The target is the sulfur carrier subunit of molybdopterin synthase from Planctomycetaceae, or possibly one domain of it: MNNTSTITIRLFATLREIVGQDQLTFLWHDGLTIAELKQTLLQTYPELEPQFKAIMMARNCSYCKEAQVLQPDDEIAFIPPVSGG

The starting binder is a nanobody, numbered here sequentially along its chain: QVQLQESGGGLVQAGGSLRLSCAGSGRFDSISQMAWFRQAPGKEREFVSSILWRGNSGVYRDSVKGRFTIARDNAANAVYLQMNSLKPEDTAVYYCAAADQYTPRAYWGQGTQVTVSS

The two are predicted to dock like this:
Amino acid sequence: MNNTSTITIRLFATLREIVGQDQLTFLWHDGLTIAELKQTLLQTYPELEPQFKAIMMARNCSYCKEAQVLQPDDEIAFIPPVSGG
Amino acid sequence: QVQLQESGGGLVQAGGSLRLSCAGSGRFDSISQMAWFRQAPGKEREFVSSILWRGNSGVYRDSVKGRFTIARDNAANAVYLQMNSLKPEDTAVYYCAAADQYTPRAYWGQGTQVTVSS
Repeated sequence: MNNTSTITIRLFATLREIVGQDQLTFLWHDGLTIAELKQTLLQTYPELEPQFKAIMMARNCSYCKEAQVLQPDDEIAFIPPVSGG
Repeated sequence: QVQLQESGGGLVQAGGSLRLSCAGSGRFDSISQMAWFRQAPGKEREFVSSILWRGNSGVYRDSVKGRFTIARDNAANAVYLQMNSLKPEDTAVYYCAAADQYTPRAYWGQGTQVTVSS
């Protein structure tokens, strides 16, 4: 059985504080998008909603959009805006 | 290590209901997400539903929304799938899966057969 694929989500700054962890592992499935990851997180951590309005998203260190379809073993970073403000 | 065992499958007529259970054993303190997948003969395994291990509600593939409900019981290391208004298209082997927060490995059960007759 070779269906051991997952997605790693990295959480920084305020997102890490809200979730209480600096990363989460999600099960990958065909058609999985960043939008689905965000929806899944919001159902458990509604405090993330204002944070997600200004969030930048990166897939494997390259900026991407919410509709990005994910592949097995992808690493997704949710990067809040620069905290200088 | 985590081990998962599904139960509750069987034969049911269309329109009927089944409740699947997934019992976990082993070290569950680092599990981040539980999910149900299914695979019909000759088809690829497909996502059905998932729930974060700390979450109270799940996400669902569109074709089962409103008919299926995922639930967790952390004290019992268990996740459940309540399946209502079953259709012949829901016929498949249903697999429980778990993601660990700290390792890039998914854990899978052996599966339980659900057969929905018309």

The site centres on a target strand running from Gln23 to Leu27, with the strand carrying Thr6 and Thr8 on one side and a helix bearing Thr40, Leu41, Gln43 and Thr44 on the other. The nanobody's CDR1 and CDR3 hydrogen-bond to the central strand, while its Ala99 lies against target Thr25, Phe26 and Leu27. In CDR2, Leu52 bridges target Phe26 and the helix, and framework residues Phe37 and Phe47 rest on target His29.

All structures and effects on binding described here are a model's predictions, plausible but unmeasured. Each variant carries mutations in the nanobody and is compared with the template, the best design up to that point.

## Variant 1: Q33G/Y102G

With Q33G/Y102G, predicted affinity is lower. Binder Gln33 packs against target Phe26 and hydrogen-bonds to the Leu27 backbone, whereas glycine only grazes Leu27. Position 102 has no stable contact either way. The missing glutamine side chain is a likely cause, although the new glycines may also loosen their loops.

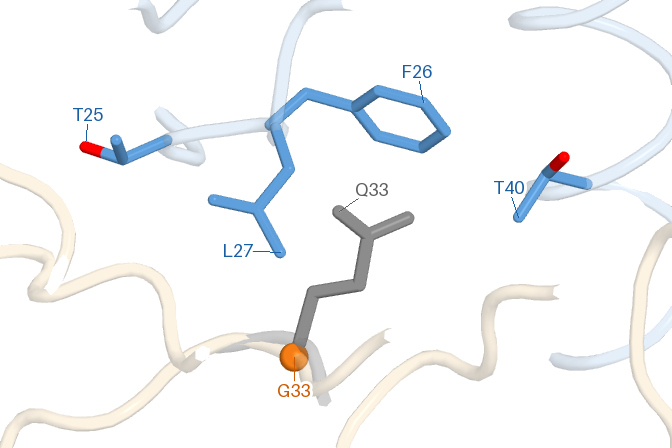
Q33G near target Thr25, Phe26, Leu27 and Thr40, with the old side chain in gray, the new one in orange and target residues in blue. Dashes in these pictures mark polar contacts in a single prediction; the description keeps to bonds found in a majority of the models.

## Variant 2: A97F/A106V

A97F/A106V is expected to be a much weaker binder, and the model cannot place it reliably on the target. In the template, Ala97 touches target Leu27 and Ala106 touches target Thr4. Larger side chains may not fit at one or both positions.

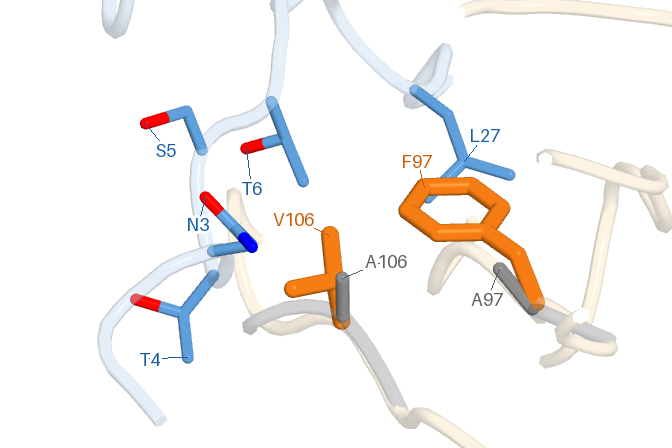
A97F/A106V laid onto the template's pose, beside target Asn3, Thr4, Ser5, Thr6 and Leu27.

## Variant 3: Q33E/P104A

Predicted affinity is higher for Q33E/P104A, which becomes the template. Binder Glu33 preserves the glutamine's contacts with target Phe26 and Leu27. Binder Ala104 gains a backbone hydrogen bond to target Thr6, which proline only brushed. Replacing proline frees a backbone NH and relaxes the loop's geometry, a plausible source of the gain, though neither mutation is tested alone.

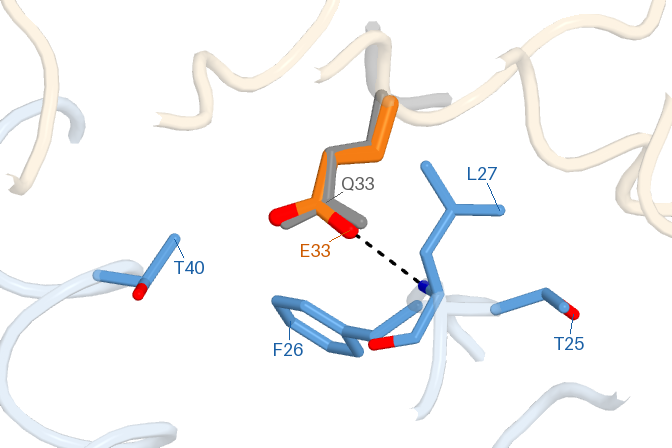
Q33E with target Thr25, Phe26, Leu27 and Thr40.

## Variant 4: L52M/A99Y

For L52M/A99Y, predicted affinity is far lower, and no convincing complex emerges. The template's Leu52 sits against target Phe26, Thr40 and Leu41, and its Ala99 lies on the central strand. Methionine resembles leucine in size and character, so the much larger step from alanine to tyrosine is the more likely obstacle.

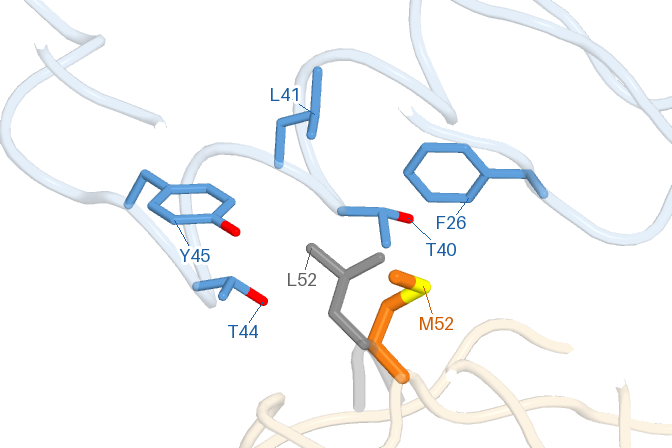
L52M with target Phe26, Thr40, Leu41, Thr44 and Tyr45.

## Variant 5: L52M/A104D

L52M/A104D leaves predicted affinity about the same, and the template is kept. Binder Met52 retains leucine's partners and also reaches target Leu24, Thr44 and Tyr45. Binder Asp104 keeps the backbone bond to target Thr6 and adds hydrogen bonds to Gln23 and Thr25. These extra contacts bring no net benefit, but the tolerance of methionine here points to Tyr99 as the previous variant's problem.

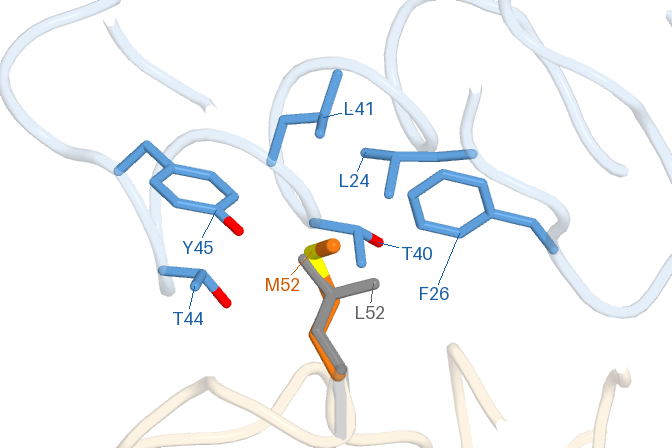
L52M with target Leu24, Phe26, Thr40, Leu41, Thr44 and Tyr45.

## Variant 6: R54L/G55L

A much weaker binder is expected from R54L/G55L. Binder position 54 makes only glancing contacts as either arginine or leucine. Leu55 now packs on target Gln43 and Thr44, but binder Leu52 loses target Leu41, and binder Ser57 loses its hydrogen bond to Gln43. Replacing glycine may distort the CDR2 turn or push it away from the helix.

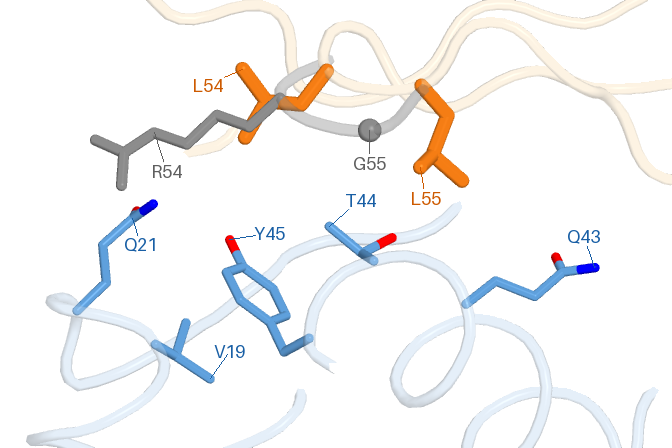
R54L/G55L with target Val19, Gln21, Gln43, Thr44 and Tyr45.

## Variant 7: S32L/D100Q

S32L/D100Q gives a far lower predicted affinity. Binder Ser32 hydrogen-bonds to the backbone of target Thr25, and leucine trades that bond for packing on Leu24 and Phe26. Binder position 100 only skims Thr25 before and after. Covering a polar backbone group without giving it a partner can be costly, which may explain the drop.

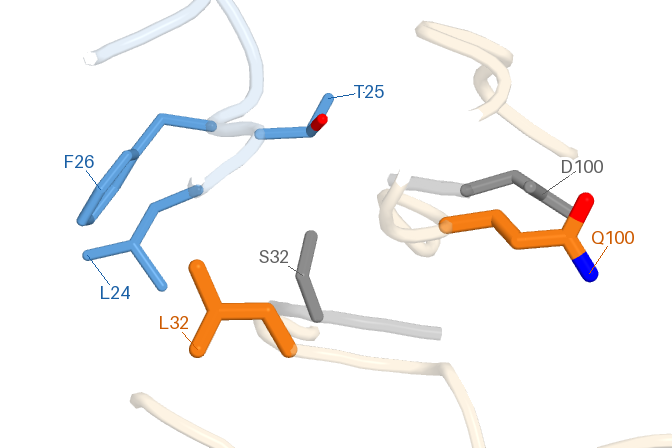
S32L/D100Q with target Leu24, Thr25 and Phe26.

## Variant 8: S32G/E33P

Predicted affinity is again much lower with S32G/E33P. Binder Gly32 makes no lasting contact, and Pro33 packs along target Thr25, Phe26 and Leu27 without hydrogen-bonding. CDR1 thus loses its bonds to the backbone of both Thr25 and Leu27, and nonpolar contact appears to be a poor substitute.

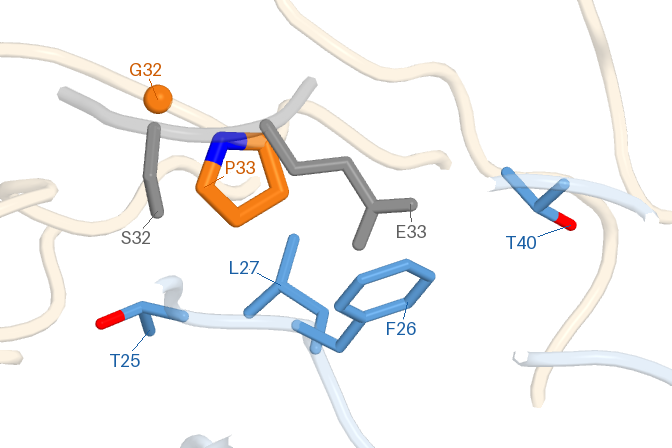
S32G/E33P with target Thr25, Phe26, Leu27 and Thr40.

## Variant 9: Q101N/A104R

Q101N/A104R is expected to be a stronger binder and becomes the template. The shorter Asn101 gives up a hydrogen bond to target Gln21 and instead bonds to both Gln23 and Thr25 on the central strand. Arg104 keeps the backbone bond to target Thr6, packs on Thr8, hydrogen-bonds to Gln23 and forms a salt bridge with Glu75. Either the closer polar fit or the new charge pair could account for the gain.

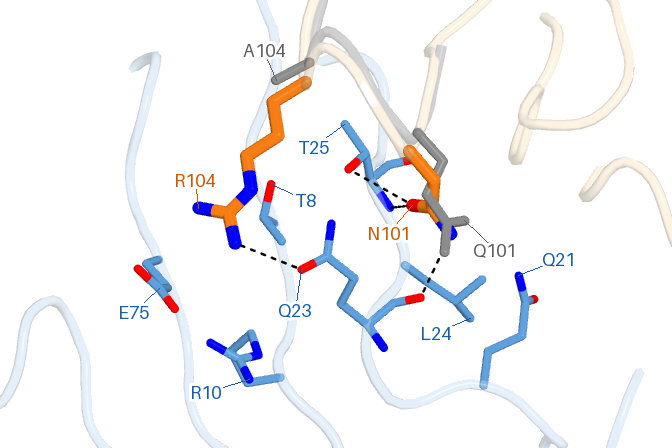
Q101N/A104R with target Thr8, Arg10, Gln21, Gln23, Leu24, Thr25 and Glu75.

## Variant 10: S32N/S57V

With S32N/S57V, predicted affinity is higher, and both mutations are carried forward. Binder Asn32 keeps the hydrogen bond to the target Thr25 backbone and adds packing on Leu24 and Thr25, combining what serine and leucine offered separately. Val57 exchanges a hydrogen bond to target Gln43 for packing against it. Binder Asn101 sheds some contacts, and the share owed to each mutation is unknown.

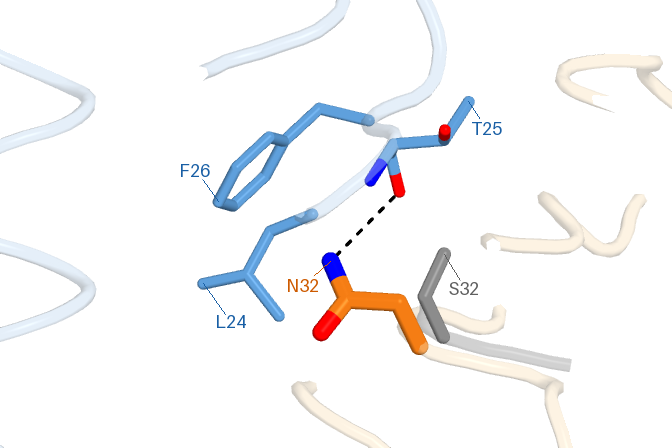
S32N with target Leu24, Thr25 and Phe26.

## Variant 11: A99V/Y107S

A99V/Y107S is expected to be a weaker binder. Val99 keeps alanine's contacts with the central strand and reaches target Thr6, while binder Leu52 slips off target Leu41. Binder position 107 has no persistent target contact in either form. The branched valine may crowd a space suited to a methyl group.

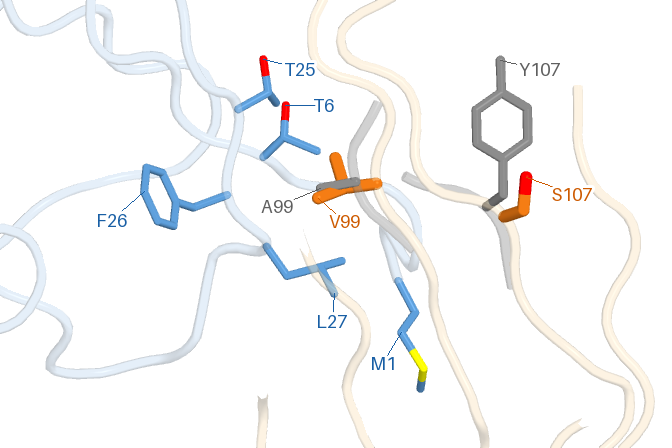
A99V/Y107S with target Met1, Thr6, Thr25, Phe26 and Leu27.

## Variant 12: G55T/N101L

Predicted affinity is much lower for G55T/N101L. Binder Thr55 packs on target Thr44 and Tyr45, and binder Leu52 shifts from Thr40 and Leu41 toward Thr44. Leu101 still bonds through its own backbone but lacks asparagine's side-chain bond to the target Thr25 backbone. Both changes could matter; as in variant 6, replacing Gly55 coincides with poorer seating of Leu52.

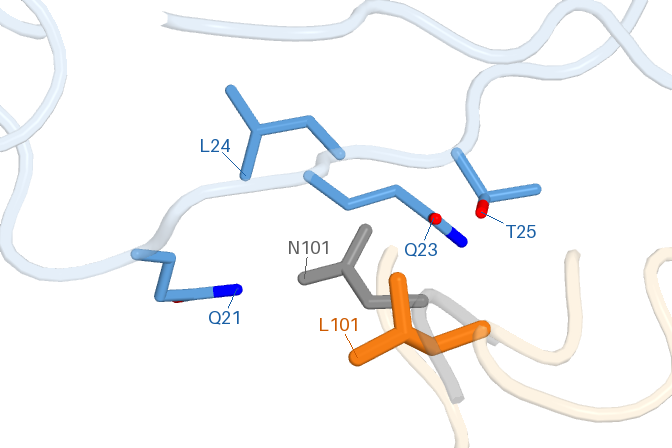
N101L with target Gln21, Gln23, Leu24 and Thr25.

## Variant 13: N32I/N101Y

The N32I/N101Y variant is expected to be a far weaker binder. Ile32 still packs on target Leu24 and Thr25 but cannot hydrogen-bond through its side chain. Tyr101 makes only faint contact with target Gln21 and Thr25, losing the asparagine's bonds to the strand. The Thr25 backbone is deprived of both asparagine partners, which probably underlies the decline.

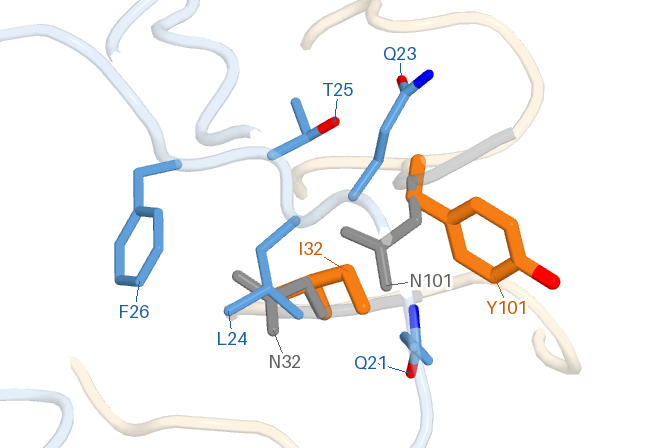
N32I/N101Y with target Gln21, Gln23, Leu24, Thr25 and Phe26.

## Variant 14: A98V/R104Q

Predicted affinity is essentially unchanged by A98V/R104Q, so the template stays. Binder position 98 remains at the fringe of target Leu27. Gln104 retains the bonds to target Thr6 and Gln23 but loses the Thr8 packing and the Glu75 salt bridge. It also avoids arginine's closeness to the like-charged target Arg10, which may offset those losses. The salt bridge appears dispensable.

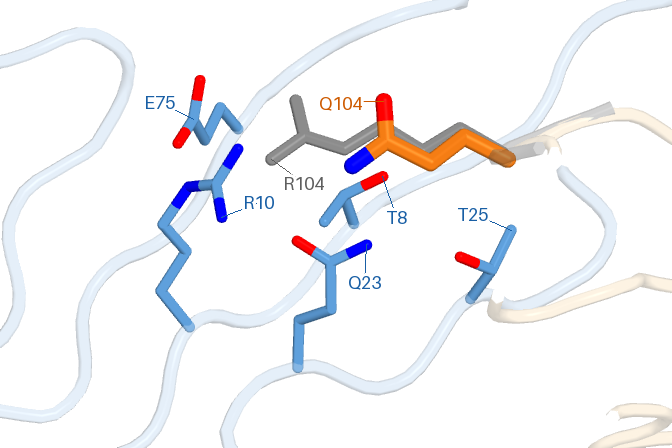
R104Q with target Thr8, Arg10, Gln23, Thr25 and Glu75.

## Variant 15: L52S/A106W

L52S/A106W has a far lower predicted affinity, with no dependable binding orientation. Serine removes the hydrophobic bulk that binder Leu52 sets against target Phe26, Thr40 and Leu41. Tryptophan adds a large ring where binder Ala106 lies just within reach of target Ser5, Thr6 and Leu27. A cavity, a clash or both could be responsible.

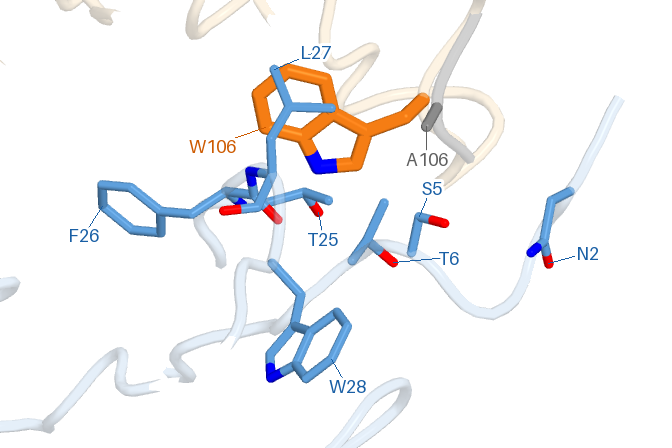
A106W laid onto the template's pose, beside target Asn2, Ser5, Thr6 and Thr25 to Trp28.

## Variant 16: A98W/Y107V

A98W/Y107V is expected to be about as strong a binder as the template, which is retained. Neither Trp98 nor Val107 holds a contact with the target. These binder side chains presumably point away from the interface, so even large changes in size have little net effect.

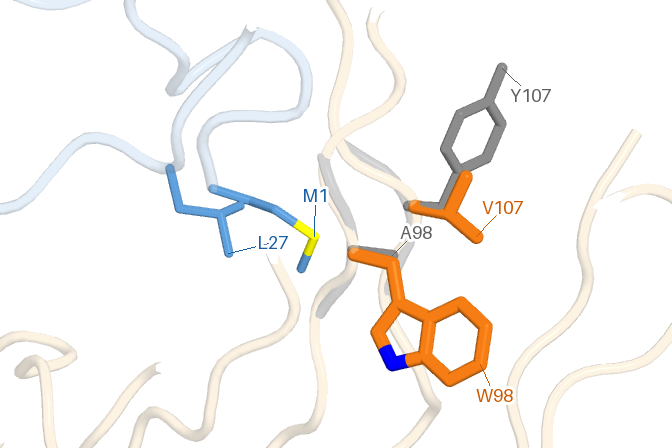
A98W/Y107V with target Met1 and Leu27.

## Variant 17: A99L/Y107F

With A99L/Y107F, predicted affinity is much lower. Leu99 reaches target Thr6 in addition to the central strand, but binder Asn32 stops packing on target Leu24 and Thr25, and binder Phe37 leaves target Leu27. Phe107 is a conservative change with no stable target contact, so the likelier explanation is that leucine wedges the surfaces apart.

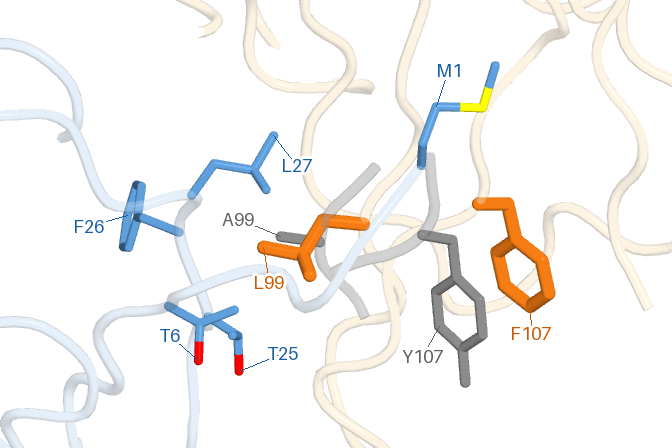
A99L/Y107F with target Met1, Thr6, Thr25, Phe26 and Leu27.

## Variant 18: A99D/N101D

A99D/N101D is expected to be a much weaker binder. Asp99 keeps alanine's packing and adds a hydrogen bond to the target Phe26 backbone, while Asp101 preserves asparagine's contacts and also bonds to target Gln21. The contacts alone do not explain the loss. Partly burying carboxylates without a positive partner may cost more than the new bonds return.

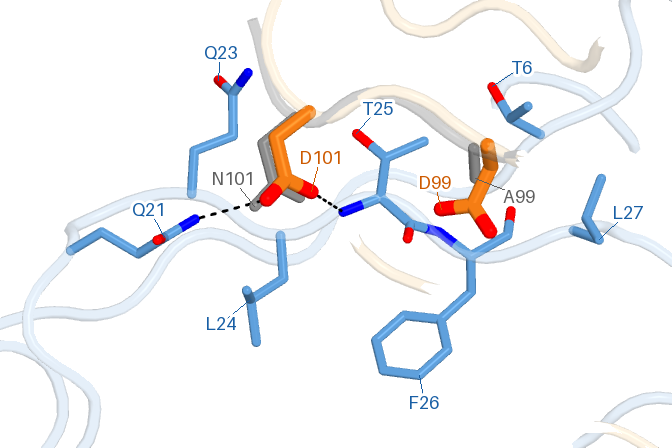
A99D/N101D with target Thr6, Gln21 and Gln23 to Leu27.

## Variant 19: A99I/R105N

For A99I/R105N, predicted affinity is far lower. Ile99 adds contact with target Thr6, while binder Asn32 loses its packing on target Leu24 and Thr25, and binder Ala97 loses target Leu27. Binder position 105 goes from a marginal contact with Thr6 to none that persists. The pattern resembles that of Leu99 and again suggests crowding.

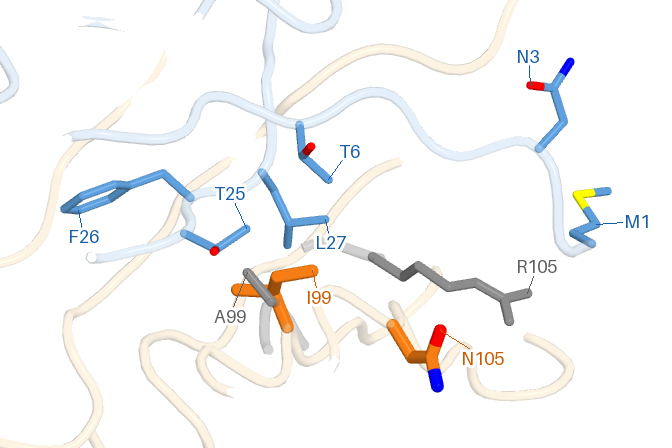
A99I/R105N with target Met1, Asn3, Thr6, Thr25, Phe26 and Leu27.

## The final design and its site

The best design is variant 10, which differs from the start by S32N/Q33E/S57V/Q101N/P104R. Its predicted affinity is far higher than the starting nanobody's, and its interface is modelled with confidence.

Its sequence is: QVQLQESGGGLVQAGGSLRLSCAGSGRFDSINEMAWFRQAPGKEREFVSSILWRGNVGVYRDSVKGRFTIARDNAANAVYLQMNSLKPEDTAVYYCAAADNYTRRAYWGQGTQVTVSS

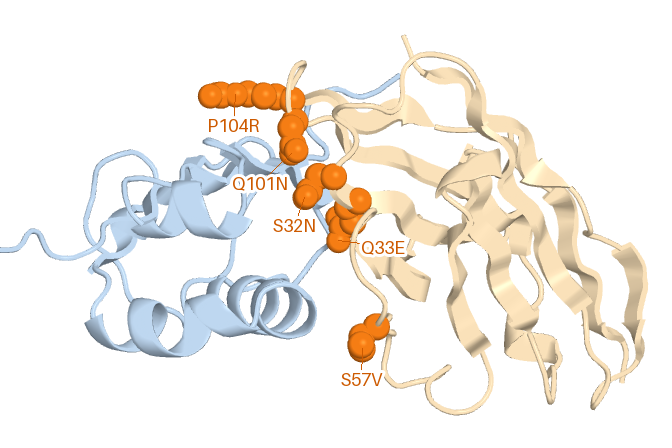
The whole final complex, with the target in pale blue, the binder in pale orange and side chains that differ from the start as orange spheres.

The predictions favor a binder that satisfies the backbone of the target's Gln23 to Leu27 strand. Compact polar side chains suit binder positions 32 and 101, with asparagine at both in the best design, while glutamate or glutamine at 33 reaches the Leu27 backbone. Position 104 favors a non-proline residue whose backbone can bond to target Thr6, with latitude in its side chain.

Binder position 52 favors leucine or methionine against target Phe26 and the helix. Valine fits at 57 beside target Gln43, and the unchanged Phe37 and Phe47 cover target His29. Positions 98 and 107 appear permissive.

The clearest warning concerns binder position 99, where every variant with a residue larger than alanine has lower predicted affinity. On thinner evidence, the predictions also favor keeping Ala97, Ala106 and Gly55 small. Because the mutations come in pairs, these preferences remain inferences, but they point the same way: avoid adding bulk where the surfaces already meet, and avoid trading hydrogen bonds to the central strand for hydrophobic contact.